# Shaping a nanobody against Natronomonas thioredoxin

A tryptophan beside two active-site cysteines is the landmark of this site on thioredoxin from Natronomonas.

Target sequence: MSVTLKDFYADWCGPCKTQDPILEELAEDYPDVEFDKVDVDSEQDVANEYQVRSLPTLIVENDQGVVERFVGVTQRDDLETALGDAGA

Starting nanobody: QVQLQESGGGLVQAGGSLRLSCKASGIIVSLHIMTWYRQAPGKERELVALIYSDGKIFTVDSVKGRFTISRDNVQNTVYLEMNNLKPEDTAVYYCNALDFAKKRQYWGQGTQVTVSS

In silico complex, binder last:
Amino acid sequence: MSVTLKDFYADWCGPCKTQDPILEELAEDYPDVEFDKVDVDSEQDVANEYQVRSLPTLIVENDQGVVERFVGVTQRDDLETALGDAGA
Amino acid sequence: QVQLQESGGGLVQAGGSLRLSCKASGIIVSLHIMTWYRQAPGKERELVALIYSDGKIFTVDSVKGRFTISRDNVQNTVYLEMNNLKPEDTAVYYCNALDFAKKRQYWGQGTQVTVSS
Repeated sequence: MSVTLKDFYADWCGPCKTQDPILEELAEDYPDVEFDKVDVDSEQDVANEYQVRSLPTLIVENDQGVVERFVGVTQRDDLETALGDAGA
Repeated sequence: QVQLQESGGGLVQAGGSLRLSCKASGIIVSLHIMTWYRQAPGKERELVALIYSDGKIFTVDSVKGRFTISRDNVQNTVYLEMNNLKPEDTAVYYCNALDFAKKRQYWGQGTQVTVSS
């Protein structure tokens, strides 16, 4: 089961800067999870596909689809629960 | 034209309290991510607390339990209630609104908070 955490962000998004260190620390403990940063300005088609309407938006998904969507700065504990649900 | 006006800053003794206000015009605070930042002399501007359009809040660890962000949708105003103030809280506090649709930010001019020991 392939697990991905997509991090939708933009350079003009102050709260995204607060999310970044949380994700960096999380990634150290989940080497098998793909942490995919999606710049909504350069990858508008992906942002539209996932219907991103606020930032940051974090999406945990696996081979079967989206497992969880978080809008806003999201703490490690909530992300770990979603990663476990996705099979990480 | 968007304007954010901070008020409520001042000089306070350590352990004291202040309530900052950010009165907005040209935007509706309940439709934006509203954020308080602060900048101490010689330091980078840092996020302190924010409130999302749905009312969800985030507060950085250094002020968690002491600072509370809130808003009044009727007055179109965002607040930062600061309790148990410490000298390290001394900074200019800025109100910020994030407009996702227009991909831009709006800043107030800031209000000075000075906490003496």

Structures and outcomes here are computed rather than measured, with each verdict on binding reflecting how a structure prediction model rates the interface. Each round makes two changes to the parent sequence, the best design so far. Numbering runs sequentially along each chain and follows no antibody scheme.

## Round 1: Phe58Met and Phe100Tyr

What happens with methionine at CDR2 position 58 and tyrosine at CDR3 position 100? The variant is inferior by the score and is dropped. In the parent sequence, Phe58 rests on target Thr18 and Val73, while Phe100 lies against target Trp12 and the Val52–Leu55 loop. The variant cannot be placed reliably, so its contacts offer no explanation.

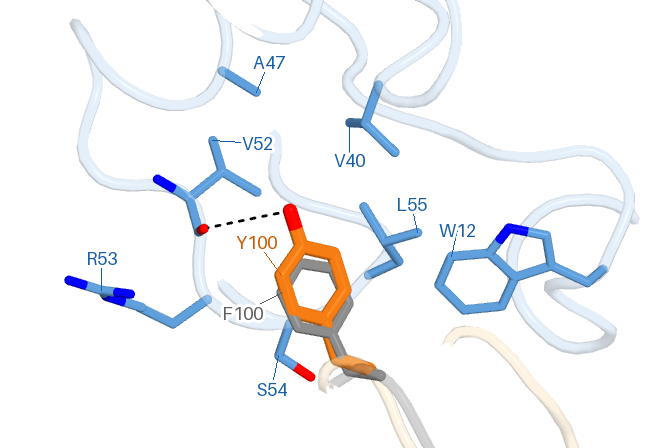
Phe100Tyr near target Trp12 and Val52–Leu55, with the old side chain gray, the new one orange and target residues blue. The close-ups each come from a single predicted structure, whose polar contacts are dashed; the description keeps to bonds found in a majority of the models.

## Round 2: Leu50Asp and Tyr52Asn

How does CDR2 fare with Asp50 and Asn52? A far stronger binder is expected, and it becomes the parent sequence. Position 50 moves from target Pro15 to Val73. Tyr52 touched target Gly72 and hydrogen-bonded to the Val73 backbone; the shorter Asn52 meets target Val71 and bonds to its backbone, while binder Lys56 loses its bond there.

Binder Leu47, Phe58 and Leu98 gain contacts with target Thr18, Ile22 and Leu55, respectively. Removing bulk may let the whole face settle closer.

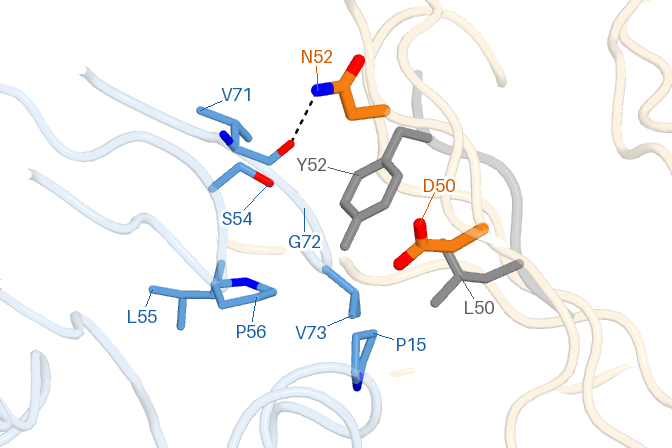
Leu50Asp and Tyr52Asn near target Pro15 and Val71–Val73.

## Round 3: Leu98Ile and Phe100Asp

What do Ile98 and Asp100 do for CDR3? By the score they are far inferior, and neither is kept. Leu98 had covered target Trp12, Cys13 and Leu55, next to Phe100. No dependable pose emerges, perhaps because altered branching and a new charge disrupt this largely nonpolar cluster.

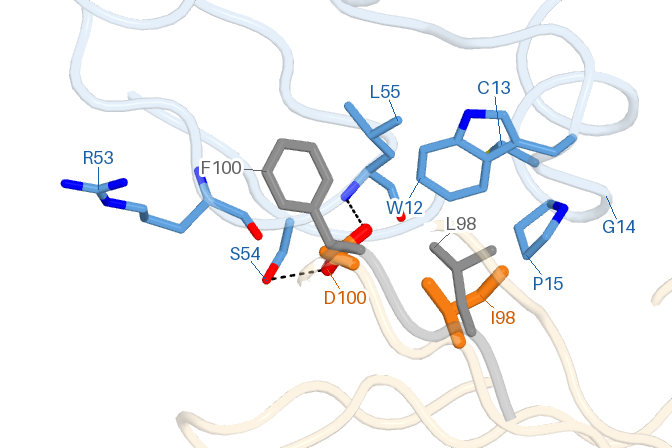
Leu98Ile and Phe100Asp near target Trp12, Cys13 and Leu55.

## Round 4: Asp50Met and Asn52Val

How do Met50 and Val52 compare in the binder's CDR2? This pair is superior by the score and is carried forward. Met50 keeps the contact with target Val73 and adds Gly72. Binder Val52 gives up the backbone hydrogen bond and only grazes target Val71 and Gly72. A flexible, nonpolar methionine plausibly suits this patch better than a carboxylate, though neither change is tested alone.

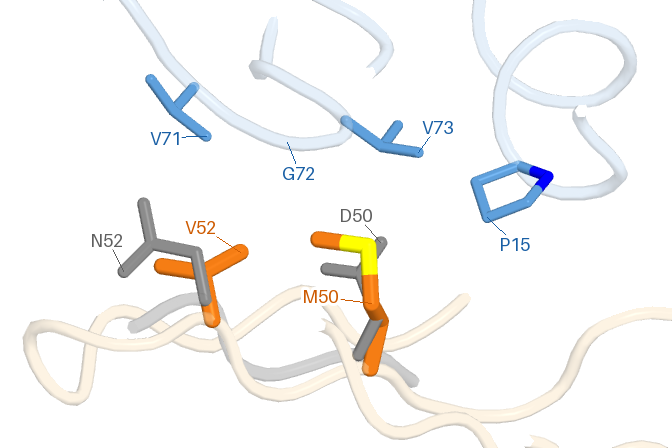
Asp50Met and Asn52Val near target Pro15 and Val71–Val73.

## Round 5: Ile33Val and Leu98Gly

What follows from shortening two binder residues to Val33 and Gly98? Predicted binding is far weaker, so the parent sequence stays. CDR1 position 33 touches the target lightly either way. Gly98 has no side chain to replace leucine's contacts with target Trp12, Cys13 and Leu55, probably the larger loss.

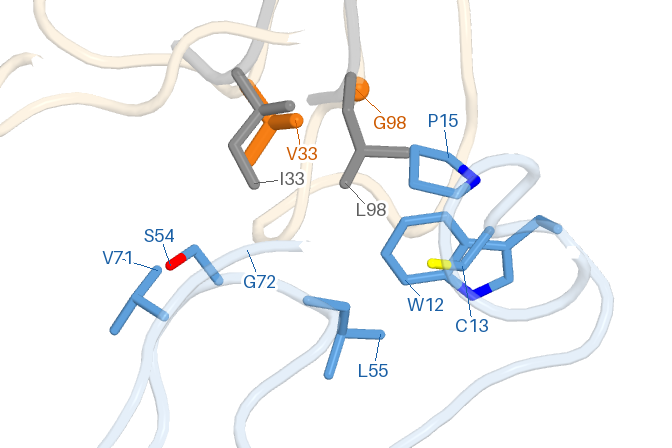
Ile33Val and Leu98Gly near target Trp12, Cys13, Pro15 and Leu55.

## Round 6: Thr35Ser and Phe58Gly

How does the nanobody respond to Ser35 and Gly58? It scores as far inferior, and both are discarded. CDR1 position 35 brushes target Pro15 before and after. Phe58 now spans target Thr18, Ile22, Val73 and Gln75, whereas glycine scarcely reaches Val73, likely leaving that surface uncovered.

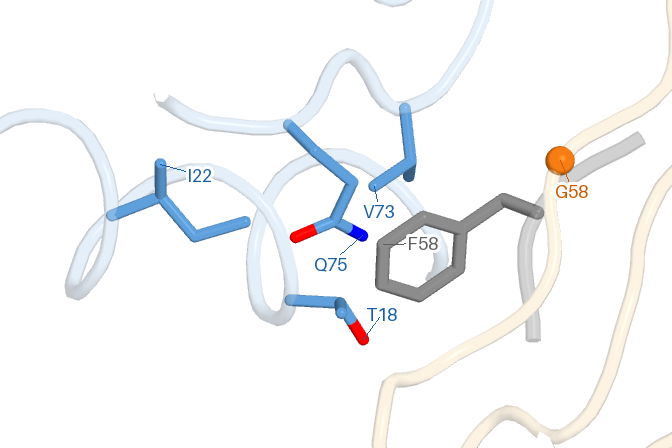
Phe58Gly near target Thr18, Ile22, Val73 and Gln75.

## Round 7: Ile33Leu and Phe58Val

What about leucine at 33 and valine at 58? The variant is expected to be a weaker binder and is set aside. Leu33 remains peripheral, and Val58 retains only target Val73, apparently lacking the ring's reach. Binder Val52 gains contact with target Val71, but binder Gln105 loses its hydrogen bond to the target Trp12 backbone.

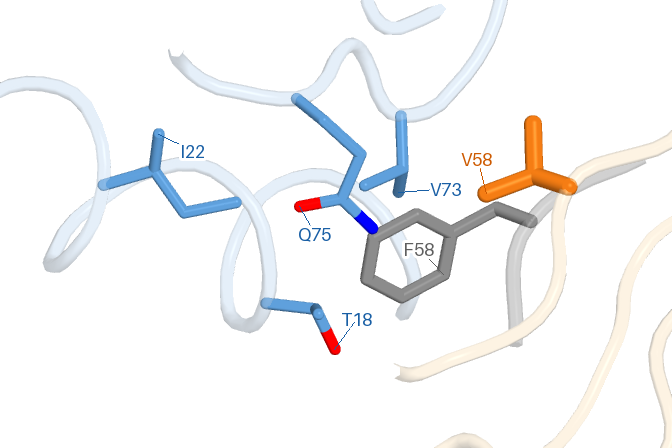
Phe58Val near target Thr18, Ile22, Val73 and Gln75.

## Round 8: Val52His and Phe100Glu

Where do His52 and Glu100 leave the binder? It is far inferior by the score, so neither stays. Histidine adds bulk where valine skimmed target Val71 and Gly72, and glutamate replaces the ring against target Trp12 and Val52–Leu55. The new arrangement is too uncertain to interpret.

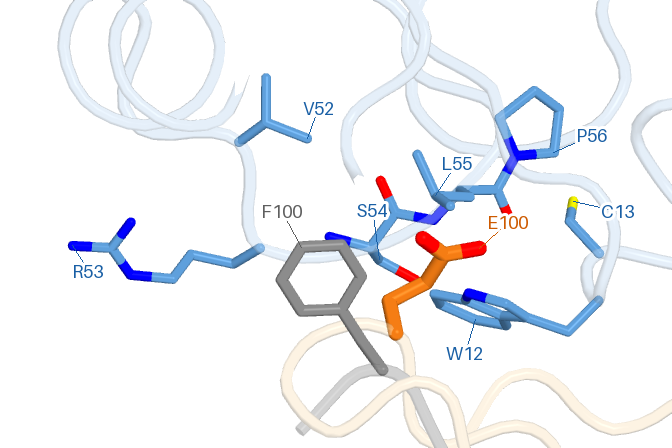
Phe100Glu, overlaid on the parent sequence's pose, near target Trp12 and Val52–Leu55.

## Round 9: Met50Leu and Phe100Glu

What if Glu100 comes with Leu50? A much weaker binder is expected, and the pair is dropped. Branched leucine replaces the methionine lying on target Gly72 and Val73. Again no reliable pose forms, casting suspicion on the shared glutamate.

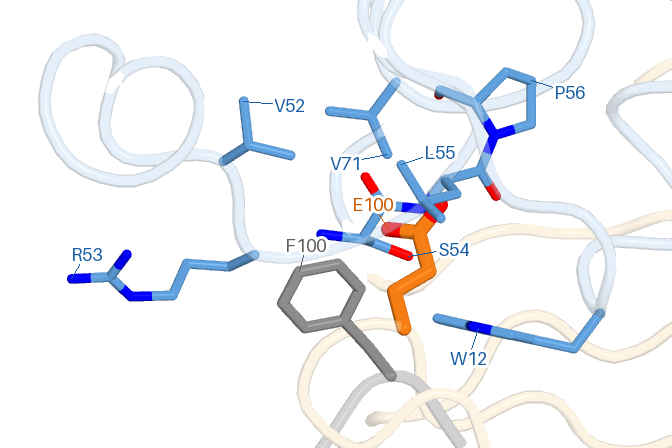
Phe100Glu, overlaid on the parent sequence's pose, near target Trp12, Leu55 and Val71.

## Round 10: Phe100Glu and Lys102Arg

How does Glu100 fare alongside Arg102? The score is far inferior, leaving the parent sequence in place. Lys102 had no consistent target contact, and arginine preserves its charge. Losing the Phe100 ring is therefore the likelier cause, although the model cannot position this variant with confidence.

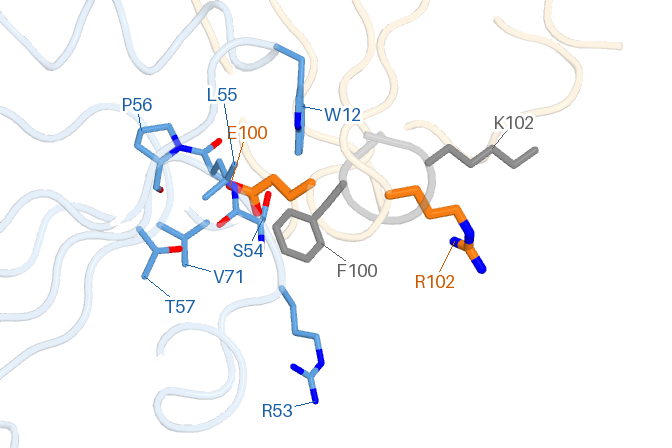
Phe100Glu and Lys102Arg, overlaid on the parent sequence's pose, near target Trp12 and Arg53–Thr57.

## Round 11: Phe100Thr and Arg104Lys

What comes of Thr100 and Lys104 in CDR3? Binding is predicted to weaken, and neither is retained. Threonine still meets target Trp12, Arg53 and Ser54 but loses target Val52 and Leu55, suggesting that it only partly fills the ring's space. Position 104 grazes target Trp12 either way.

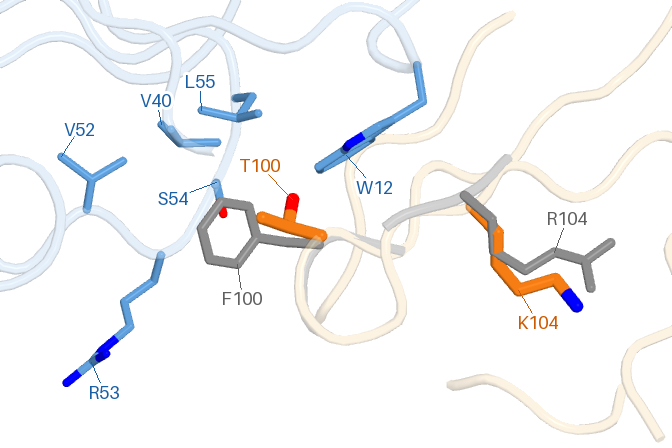
Phe100Thr and Arg104Lys near target Trp12 and Val52–Leu55.

## Round 12: Asp99Gly and Phe100Arg

How does CDR3 take to Gly99 and Arg100? The result is far inferior by the score and is discarded. Asp99 only brushed target Trp12, whereas Phe100 lay firmly against it. Glycine may loosen the loop and arginine may resist burial, but there is no trustworthy pose to check.

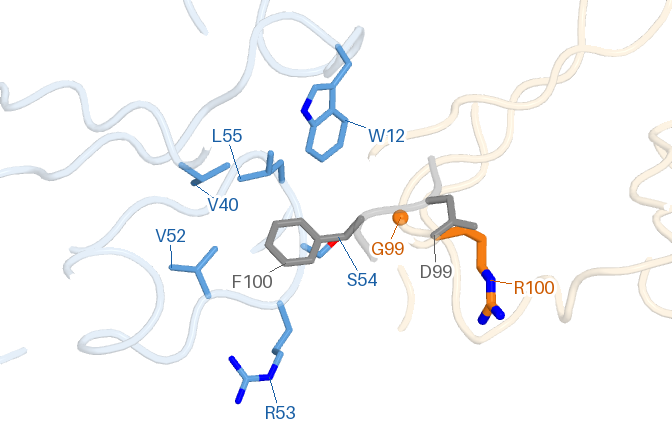
Asp99Gly and Phe100Arg, overlaid on the parent sequence's pose, near target Trp12 and Val52–Leu55.

## Round 13: Phe58Ser and Phe100Tyr

What do the hydroxyl-bearing Ser58 and Tyr100 bring? They give a far weaker predicted binder, which is dropped. Tyr100 preserves phenylalanine's contacts. Ser58 trades broad packing for a hydrogen bond to the target Val73 backbone, probably a poor exchange, and binder Gln105 loses its bond to target Trp12.

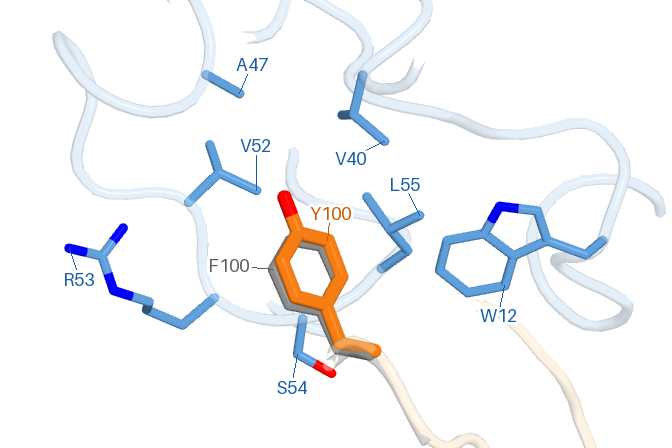
Phe100Tyr near target Trp12, Val40 and Val52–Leu55.

## Round 14: Phe58Leu and Lys103Ser

How do Leu58 and Ser103 compare with the parent sequence? They are far inferior by the score and go no further. Leu58 holds target Val73 and Gln75 but misses the helix residues Thr18 and Ile22. In CDR3, Ser103 still touches target Trp12 but cannot form lysine's salt bridge to target Asp41. Binder Leu47 also loses target Pro15, and a new bond from binder Gln105 to the target Gly14 backbone evidently does not compensate.

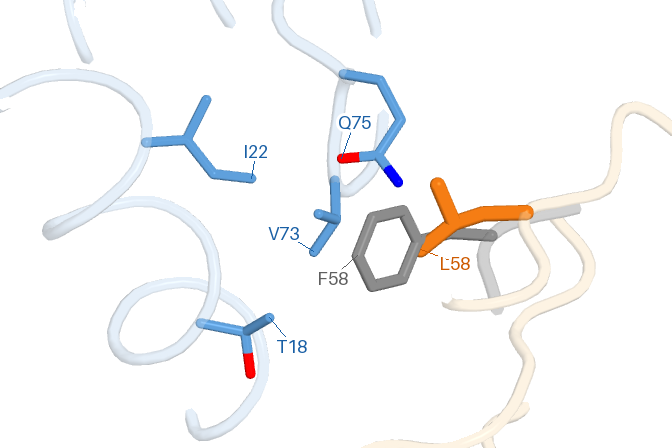
Phe58Leu near target Thr18, Ile22, Val73 and Gln75.

## Round 15: Phe58Asn and Phe100Gln

What happens when both rings become amides, Asn58 and Gln100? Much weaker binding is expected, so the parent sequence stands. The amides bond to the backbones of target Val73 and Leu55, respectively, but cover less of the target. Binder Leu98 loses target Leu55, and binder Gln105 loses its backbone bond. Hydrogen bonds seem a poor substitute for aromatic packing here.

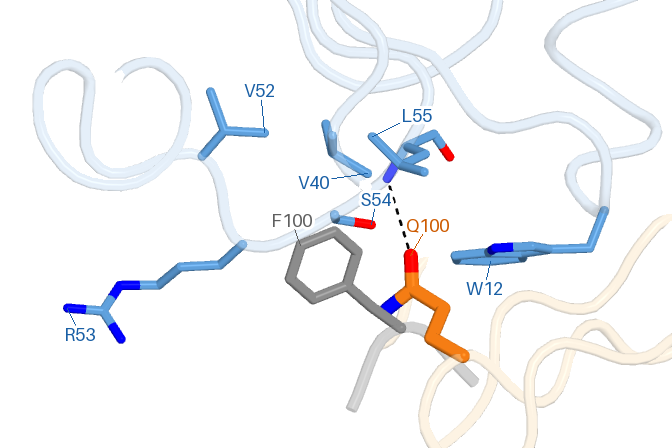
Phe100Gln near target Trp12 and Val52–Leu55.

## Round 16: Ile33Met and Leu98Ile

What is the effect of the nonpolar replacements Met33 and Ile98? The variant scores as far inferior and is not kept. Both settle on target Pro15, with position 98 leaving target Trp12, Cys13 and Leu55. Binder Phe100 also loses target Val52 and Arg53, suggesting that shape matters as well as hydrophobicity.

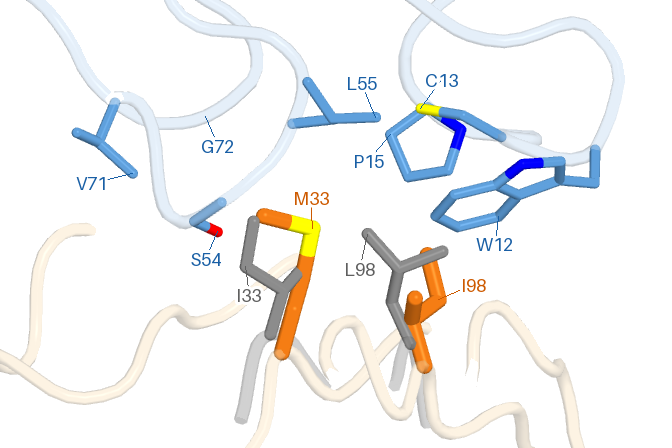
Ile33Met and Leu98Ile near target Trp12, Cys13, Pro15 and Leu55.

## Round 17: Ile33Pro and Gln105Glu

How do Pro33 in CDR1 and Glu105 in CDR3 fare? The design is expected to be a stronger binder, and both are kept. Pro33 touches the target only lightly, as isoleucine did, while position 105 moves its backbone hydrogen bond from target Trp12 to Gly14. Binder Leu98 exchanges target Leu55 for Pro15, and binder Phe100 loses target Trp12.

Proline may stiffen CDR1, and glutamate may suit the backbone amides at the start of the target helix, but the contacts do not clearly explain the gain.

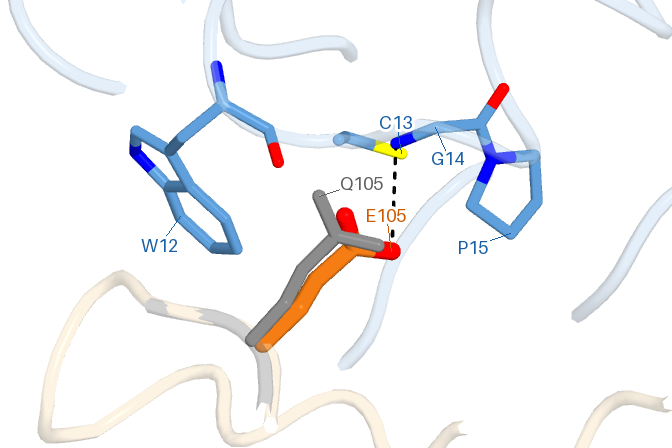
Gln105Glu near target Trp12, Cys13, Gly14 and Pro15.

## What this target wants from a binder

The best design overall carries Ile33Pro, Leu50Met, Tyr52Val and Gln105Glu. It is far superior to the start by the score, with a confidently predicted interface.

Final sequence: QVQLQESGGGLVQAGGSLRLSCKASGIIVSLHPMTWYRQAPGKERELVAMIVSDGKIFTVDSVKGRFTISRDNVQNTVYLEMNNLKPEDTAVYYCNALDFAKKREYWGQGTQVTVSS

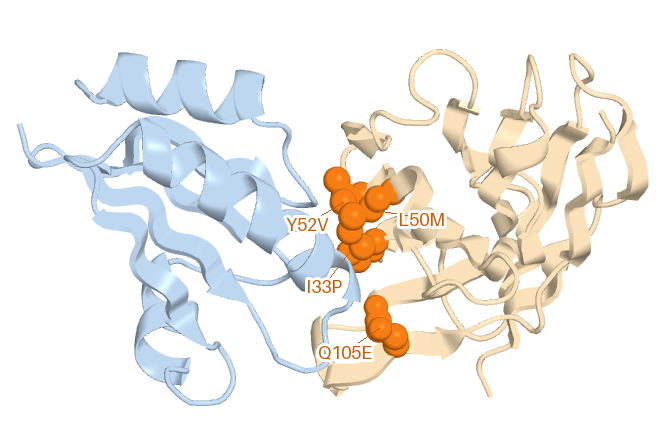
The final complex, with the target pale blue, the binder pale orange and side chains that differ from the start as orange spheres.

The predictions favor a nonpolar core built on three binder residues: aromatic Phe58 across target Thr18, Ile22, Val73 and Gln75; aromatic Phe100 along target Val52–Leu55; and Leu98 against target Trp12, Cys13 and Pro15. Binder Leu47 and Met50 extend this surface around target Pro15, with a compact residue favored at binder position 52.

Polar contacts complete the modelled interface. Binder Lys103 pairs with target Asp41, while binder Glu105 and Lys64 hydrogen-bond to the target Gly14 backbone and Gln75, respectively.

The predictions argue against shrinking either ring, placing a charge at 100, or removing or rebranching the side chain at 98. Because the changes come in pairs, these recurring patterns are firmer guides than the credit given to any single change.